Designing a nanobody against a MerR family regulator

The target is a MerR family transcriptional regulator from Thermobaculum terrenum, possibly just one domain of the full protein. The site is a mostly helical surface, and the binder is a nanobody of 119 residues. Every structure and outcome here comes from computer prediction, with nothing measured in the lab.

Target sequence: MDQDKRLTYYRIETASQVVGMPPATIRYYARVGLVRTRREGREELLDEQEIARLRRIRRLREDLGINTAGVEVVMRLLDELESLRARLAETR

Starting nanobody: QVQLQESGGGLVQAGGSLRLSCAASGIRISVGLLAWYRQTPGKQRERIAIIARFKPPEYVDSVKGRFTISRDDAKNTMYLQMNSLIPEDTAVYYCNLEKNDNDDVRSFWGRGTQVTVSS

Predicted complex (target, then binder):
């Protein structure tokens, strides 16, 4: 796959437009650790993996009506569940 | 009414230590993101430490290894332990609570406490 050779990075303002979230919300999610950003020069950027995480957060909010505090809990629990499943797959 | 009140500031000699406290009322500190900021005259307020529910505390480079942010949810209080103080640490220190309420990100501030480090 050629995607690992052509990383796309989004400024927070562009991520806001692409995902449909206010920039302040995206910055808040970065500060609490729900998404990761990286610094390039003076810019704070998200890669496509983090855009996908924001879309997942938005789907949880829209499809299930989960408020922002609840999304923080759900995303942490989902991350832990995925970690446990990966460990179980290794043990067969 | 939401109120944040800092305490523990004062005058200290270089190399000394101080512990700042931020007591909250009208809000539980567990509902959001906690931070310490500092401001010197003529400069913008700088976030120096941040503690969230689900990740390790983070610090700016100038205080890393010397300052420690912590929280006590039972006492509804956040702390900043400041060790190995230098004159450049002289500033007004503010506690901050940030809450995201359905895409309304709100920020609550204390009134600040002065820290003065003499050489």
């Amino acid at each position: 796959m050629d995607q690992d050779k052509r990383l796309t990075y989004y400024r927070i303002e562009t991520a806001s437009q692409v995902v449909g979230m206010p920039p302040a919300t995206i910055r808040y999610y970065a500060r609490v650790g729900l998404v990761r950003t990286r610094r390039e020069g003076r810019e704070e950027l998200l890669d496509e993996q983090e855009i996908a995480r924001l879309r997942r957060i938005r789907r949880l909010r829209e499809d299930l009506g989960i408020n922002t505090a609840g999304v923080e809990v759900v995303m942490r629990l989902l991350d832990e569940l995925e970690s446990l499943r990966a460990r179980l797959a290794e043990t067969r | 009414q939401v109120q944040l009140q800092e305490s523990g500031g004062g005058l200290v000699q270089a190399g000394g230590s101080l512990r700042l406290s931020c007591a909250a009322s009208g809000i539980r500190i567990s509902v959001g993101l906690l931070a310490w900021y500092r401001q010197t005259p003529g400069k913008q307020r700088e976030r120096i430490a941040i503690i969230a529910r689900f990740k390790p505390p983070e610090y700016v480079d100038s205080v890393k290894g010397r300052f420690t942010i912590s929280r006590d949810d039972a006492k509804n209080t956040m702390y900043l332990q400041m060790n190995s103080l230098i004159p450049e640490d002289t500033a007004v220190y503010y506690c901050n609570l940030e809450k995201n309420d359905n895409d309304d990100v709100r920020s609550f501030w204390g009134r600040g406490t002065q820290v003065t480090v003499s050489s």

Numbering runs sequentially along each chain, with no antibody scheme. On the target, the site spans G20 to G33, R58 and R61, and N67 to R76, mixing arginines with tyrosines and small hydrophobic residues. Each variant is compared with the parent sequence, meaning the best design so far. Replacements are always in the nanobody.

What does F54G do in CDR2, where the phenylalanine lies against the target's E72 and R76?

Result: Predicted affinity is about the same, and the parent sequence stays. Glycine only grazes R76, and the nanobody's K55 loses its contacts with the target's R31 backbone and V32. A new backbone hydrogen bond between the nanobody's R53 and the target's R76 may compensate.

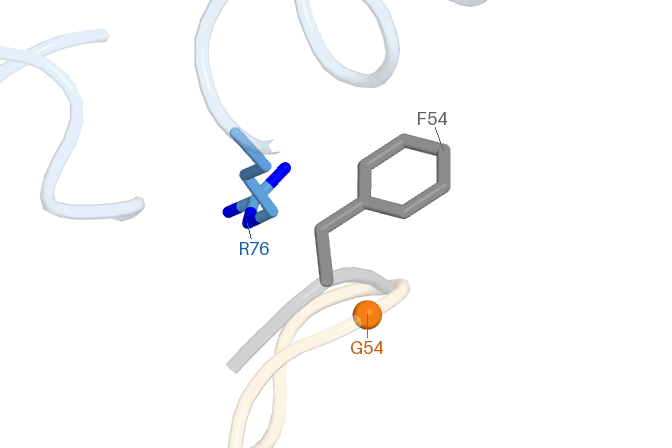
F54G near target R76, with the old binder laid onto the new pose, the old side chain in gray, the new one in orange and the target in blue. Each close-up shows one of several predicted models, with close polar atoms joined by dashes; a bond that most other predictions lack is treated as absent in the text.

How does the pair L33W/D103E fare? In CDR1, L33 rests on the target's R31 and V32. In CDR3, D103 touches the target's P22, hydrogen bonds to T25 and forms a salt bridge with R61.

Result: The modelled interface deteriorates sharply, and the pair is dropped. The nanobody cannot be placed reliably, and this variant alone cannot tell us which replacement is responsible.

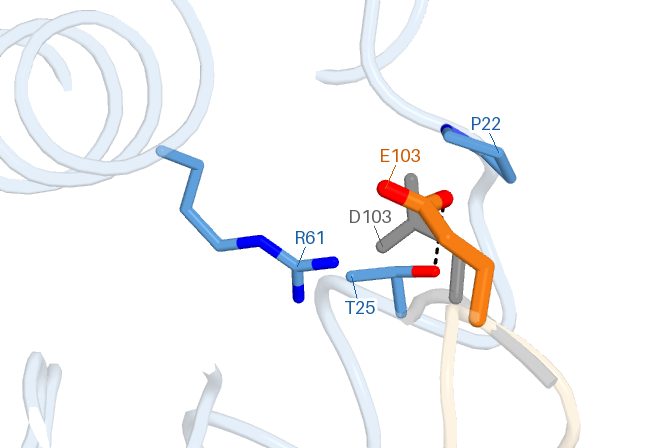
D103E with target residues P22, T25 and R61.

What happens with N100D, at a CDR3 asparagine that sits against the target's Y28?

Result: The modelled interaction gets stronger, and this becomes the parent sequence. Aspartate keeps the Y28 contact and adds hydrogen bonds to the target's Y29 and T68, although the nanobody's D103 eases away from T25. The two side chains are nearly the same shape, so the gain probably comes from the carboxylate, a good acceptor for hydroxyl groups.

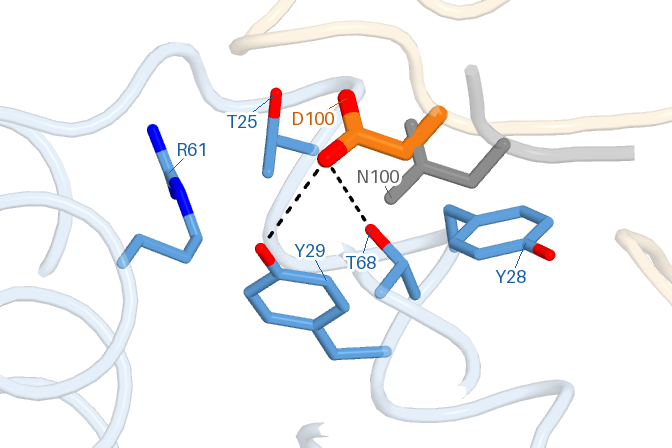
N100D with target residues T25, Y28, Y29, R61 and T68.

What is the effect of R53V, given that this CDR2 arginine forms a salt bridge with the target's E72?

Result: Predicted affinity falls steeply, so arginine stays. Valine merely brushes the target's R76. The nanobody's V31 gains contact with the target's A69, but its D100 loses the hydrogen bond to Y29. A short hydrophobic side chain seems a poor substitute beside these charged residues.

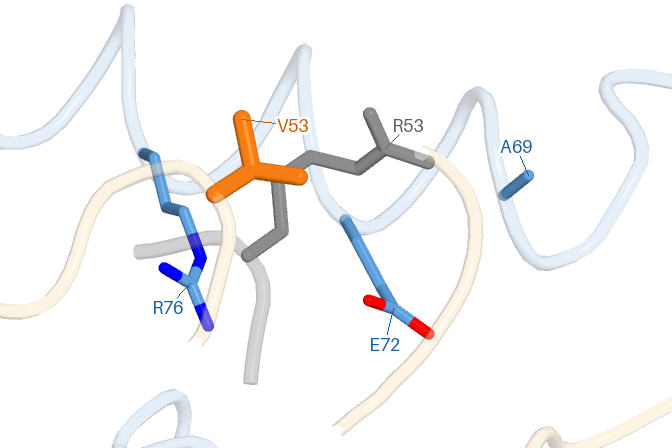
R53V with target residues A69, E72 and R76.

And R53L, which puts leucine in place of the same partner of target E72?

Result: This replacement is predicted to impair binding, though less severely, and is set aside. Leucine finds no lasting contact. The nanobody's V31 again meets the target's A69, while its K55 leaves the target's G33. Both variants suggest that this parent prefers a long, charged side chain at 53.

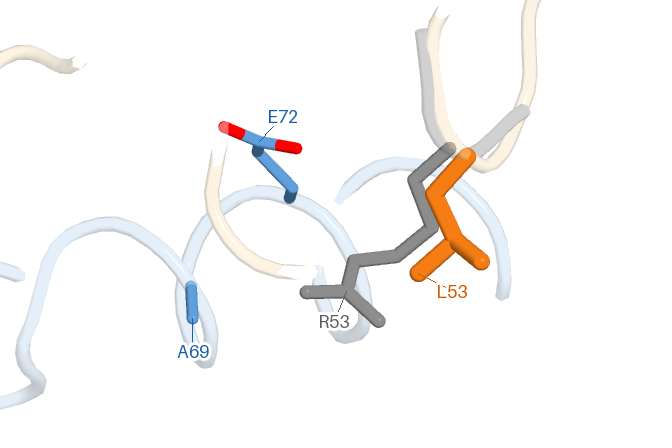
R53L with target residues A69 and E72.

What about S30R/V31E in CDR1? The nanobody's S30 only skims the target's A69, and its V31 only skims Y28.

Result: The modelled interface improves, and both replacements are carried forward. The new arginine has no stable partner, while the glutamate lightly touches the target's Y28, N67 and A69. The nanobody's D100 trades its hydrogen bond to Y29 for one to T25. Its R53 also loses the salt bridge with E72, so that bridge is apparently not essential. These contacts do not explain the gain, and neither replacement can be credited alone.

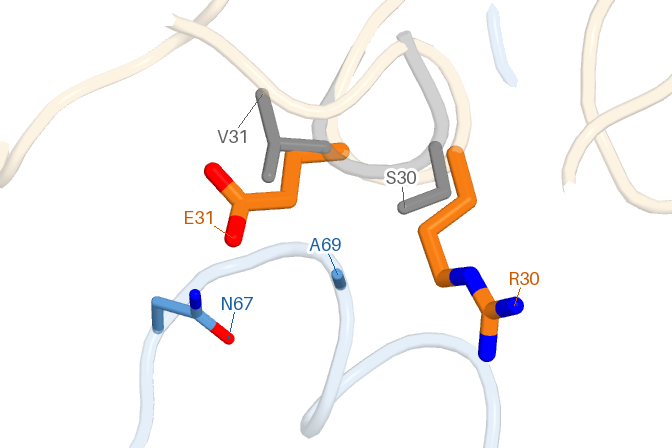
S30R/V31E with target residues N67 and A69.

Does D104L make a difference, at a CDR3 aspartate that just reaches the target's T25?

Result: Predicted affinity holds level, and the parent sequence is kept. Leucine makes the same faint contact, which suggests that the charge at this peripheral position matters little.

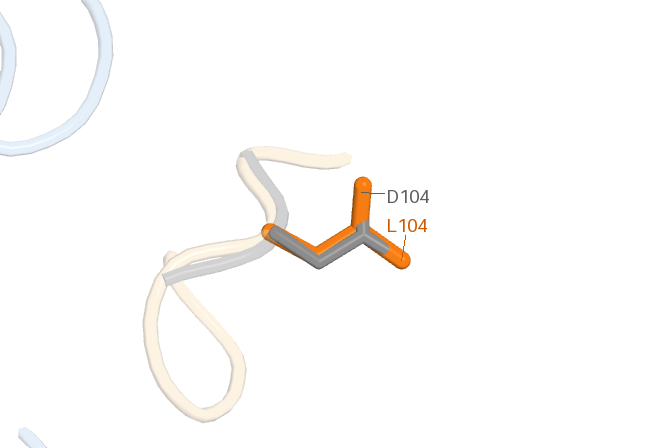
D104L, with no target residue near enough to be drawn.

How does F54M compare, now that the phenylalanine lies against the target's E72, V73 and R76?

Result: The modelled interaction gets weaker, so phenylalanine remains. Methionine keeps V73 and R76 but not E72. The nanobody's R53 meets A69 and regains its E72 salt bridge, while its K55 lets go of the target's R31, V32 and G33. Glycine also disturbed K55 at no overall cost, albeit in an earlier parent, so the contacts do not fully account for the difference.

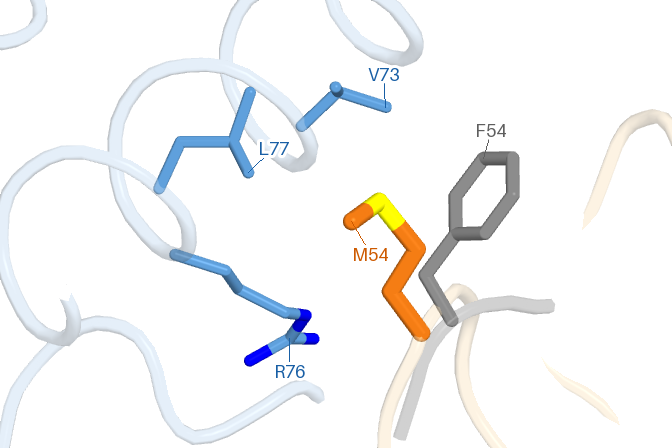
F54M with target residues V73, R76 and L77, the old binder laid onto the new pose.

What does D103E do by itself? Here the aspartate touches the target's P22, hydrogen bonds to T25 and pairs with R61.

Result: Predicted affinity rises, giving a new parent sequence. Glutamate forms salt bridges with both R58 and R61 of the target, lies against M21, T25 and R61, and makes a backbone hydrogen bond with T25. The nanobody's D100 shifts from T25 back to Y29, and its V105 settles against T25. The extra methylene probably lets the acid reach both arginines. This also points to tryptophan as the trouble in L33W/D103E, though the parent has changed since then.

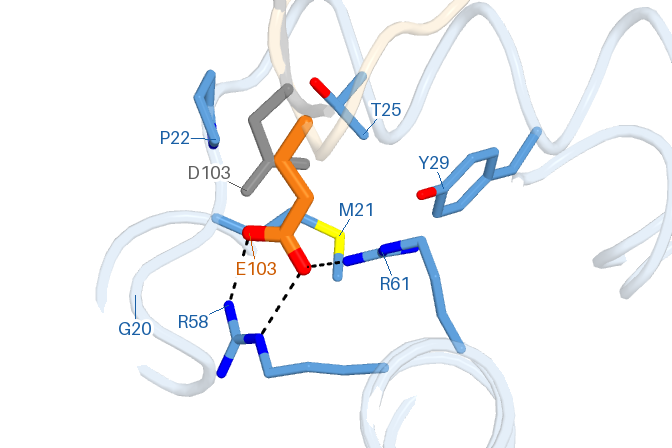
D103E with target residues G20, M21, P22, T25, Y29, R58 and R61.

What follows from L33I, where the leucine now contacts the target's Y28, R31 and V32?

Result: Predicted affinity is much lower, and leucine is retained. Isoleucine touches the same residues, and the nanobody's E103 picks up P22. However, its E31 loses the target's A69 and its D100 loses Y29. Branching closer to the backbone may alter how the nanobody seats, with effects some distance away.

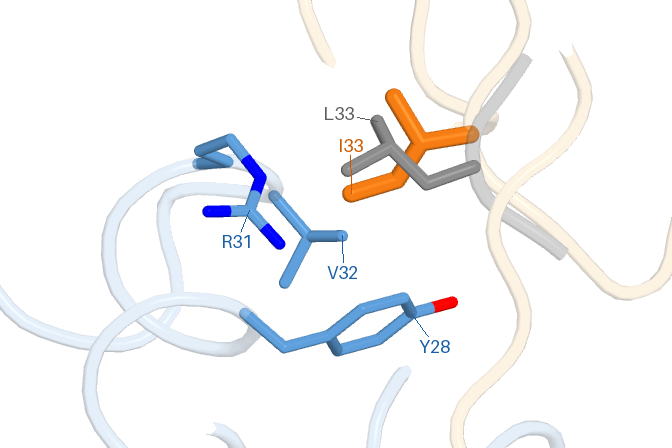
L33I with target residues Y28, R31 and V32.

What happens with G32D, at a CDR1 glycine in slight contact with the target's Y28?

Result: The modelled interface deteriorates badly, leaving no trustworthy binding pose, and the variant is discarded. There may be no room for a side chain beside Y28, or the loop may need a backbone shape that glycine adopts most easily.

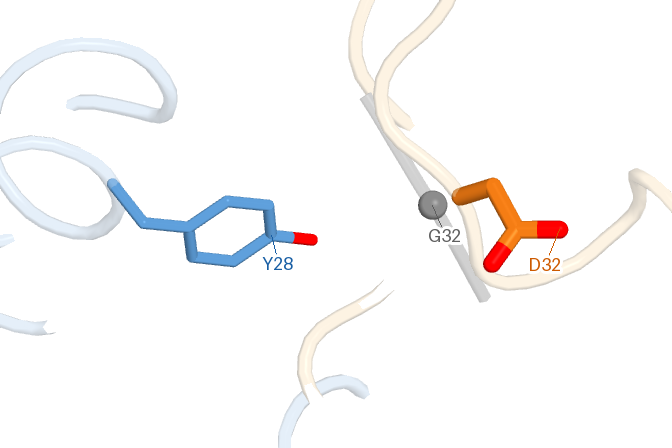
G32D with target residue Y28.

How does D100Q fare? The aspartate sits against the target's Y28, Y29 and T68, hydrogen bonding to the latter two.

Result: The modelled interaction gets far weaker, and aspartate stays. No dependable placement emerges. Glutamine is neutral and longer, and since neutral asparagine did support a pose, the added length is a plausible culprit.

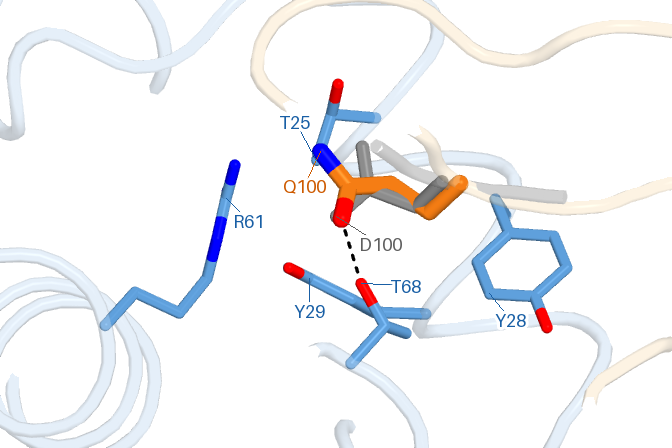
D100Q with target residues T25, Y28, Y29, R61 and T68.

What does L33Y do to the leucine's patch of target Y28, R31 and V32?

Result: It is predicted to impair binding severely and is not kept. Tyrosine covers the same patch, and the nanobody gains contacts from I50 to target R31, K55 to the target's A30 backbone, and E103 to P22. Yet its E31, F54 and K55 lose the target's A69, V73 and V32, respectively. Together with the isoleucine and tryptophan variants, this suggests a spot closely fitted to leucine's size and shape.

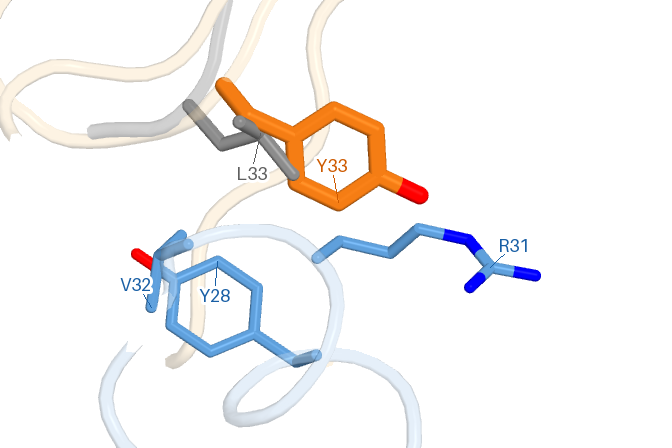
L33Y with target residues Y28, R31 and V32.

What is the effect of E98Q, at a CDR3 glutamate that touches the target's Y28 and forms a salt bridge with its R31?

Result: The modelled interface is essentially unchanged, as is the parent sequence. Glutamine keeps the Y28 contact without the salt bridge, so that charge pair seems to contribute little.

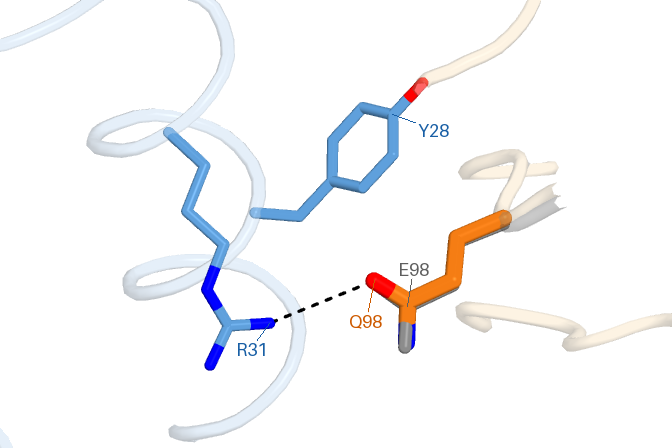
E98Q with target residues Y28 and R31.

And V105F, where the CDR3 valine rests on the target's T25 and Y28?

Result: Predicted affinity is similar, so valine stays. Phenylalanine lies on the target's A24 and Y28. The nanobody's D100 swaps Y29 for T25 and gains a backbone hydrogen bond with T68, while its A52 loses the target's V32. Gains and losses appear to cancel.

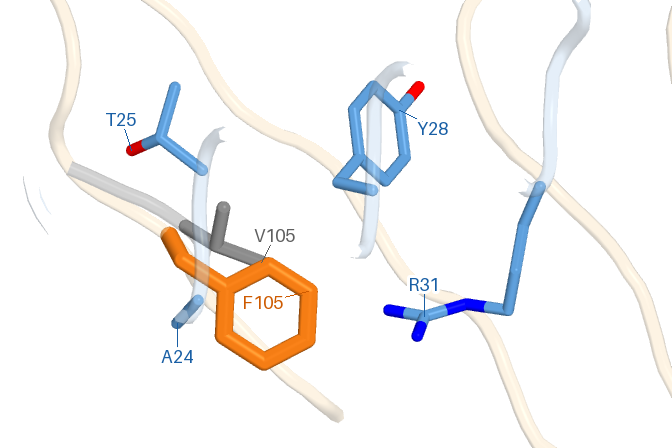
V105F with target residues A24, T25, Y28 and R31.

What does D104Y do, replacing the aspartate that grazes the target's T25?

Result: Predicted affinity falls a long way, and the replacement is rejected. Tyrosine makes no persistent contact. The nanobody's N102 gains a backbone hydrogen bond with R61, but its E103 loses M21 and the T25 backbone bond, and its D100 sits less closely against Y29. Since leucine was tolerated, the bulky ring may be reshaping CDR3.

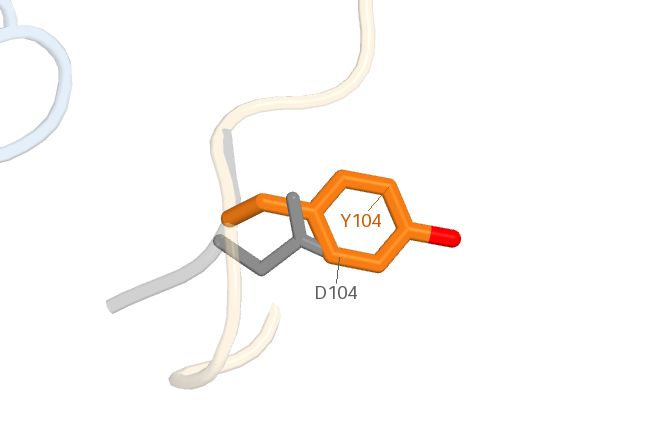
D104Y, with no target residue close enough to be shown.

The best design overall carries S30R/V31E/N100D/D103E. Its predicted affinity is far higher than that of the starting nanobody, and its interface is modelled with confidence.

Final nanobody: QVQLQESGGGLVQAGGSLRLSCAASGIRIREGLLAWYRQTPGKQRERIAIIARFKPPEYVDSVKGRFTISRDDAKNTMYLQMNSLIPEDTAVYYCNLEKDDNEDVRSFWGRGTQVTVSS

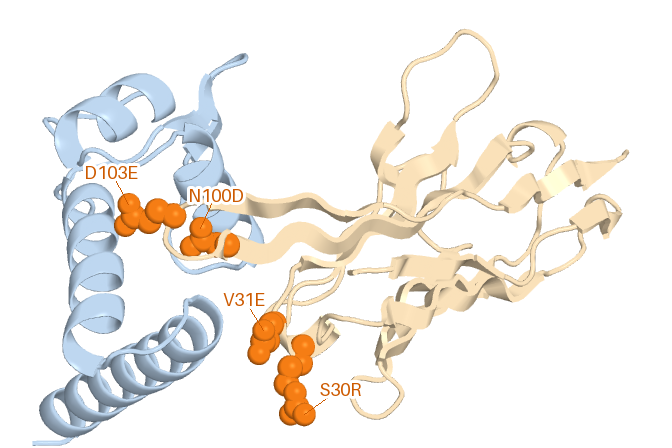
The whole final complex, with the target in pale blue, the nanobody in pale orange and the side chains that differ from the start as orange spheres.

For this target, the predictions favor acids of the right length in CDR3: a short aspartate at 100, among the target's Y28, Y29 and T68, and a longer glutamate at 103, reaching its R58 and R61. In CDR1 they favor glycine at 32 and leucine at 33, against the target's Y28, R31 and V32, with arginine at 30 and glutamate at 31 supported only as a pair. In CDR2, arginine at 53 is preferred to the hydrophobic residues tried, and phenylalanine at 54 to methionine, although glycine was tolerated there early on.

There is some freedom elsewhere in the nanobody, with glutamine accepted at 98, leucine at 104 and phenylalanine at 105. The models argue against isoleucine or aromatic rings at 33, aspartate at 32, glutamine at 100 and tyrosine at 104. Even at positions that hardly touch the target, they favor side chains that leave the neighboring contacts in place.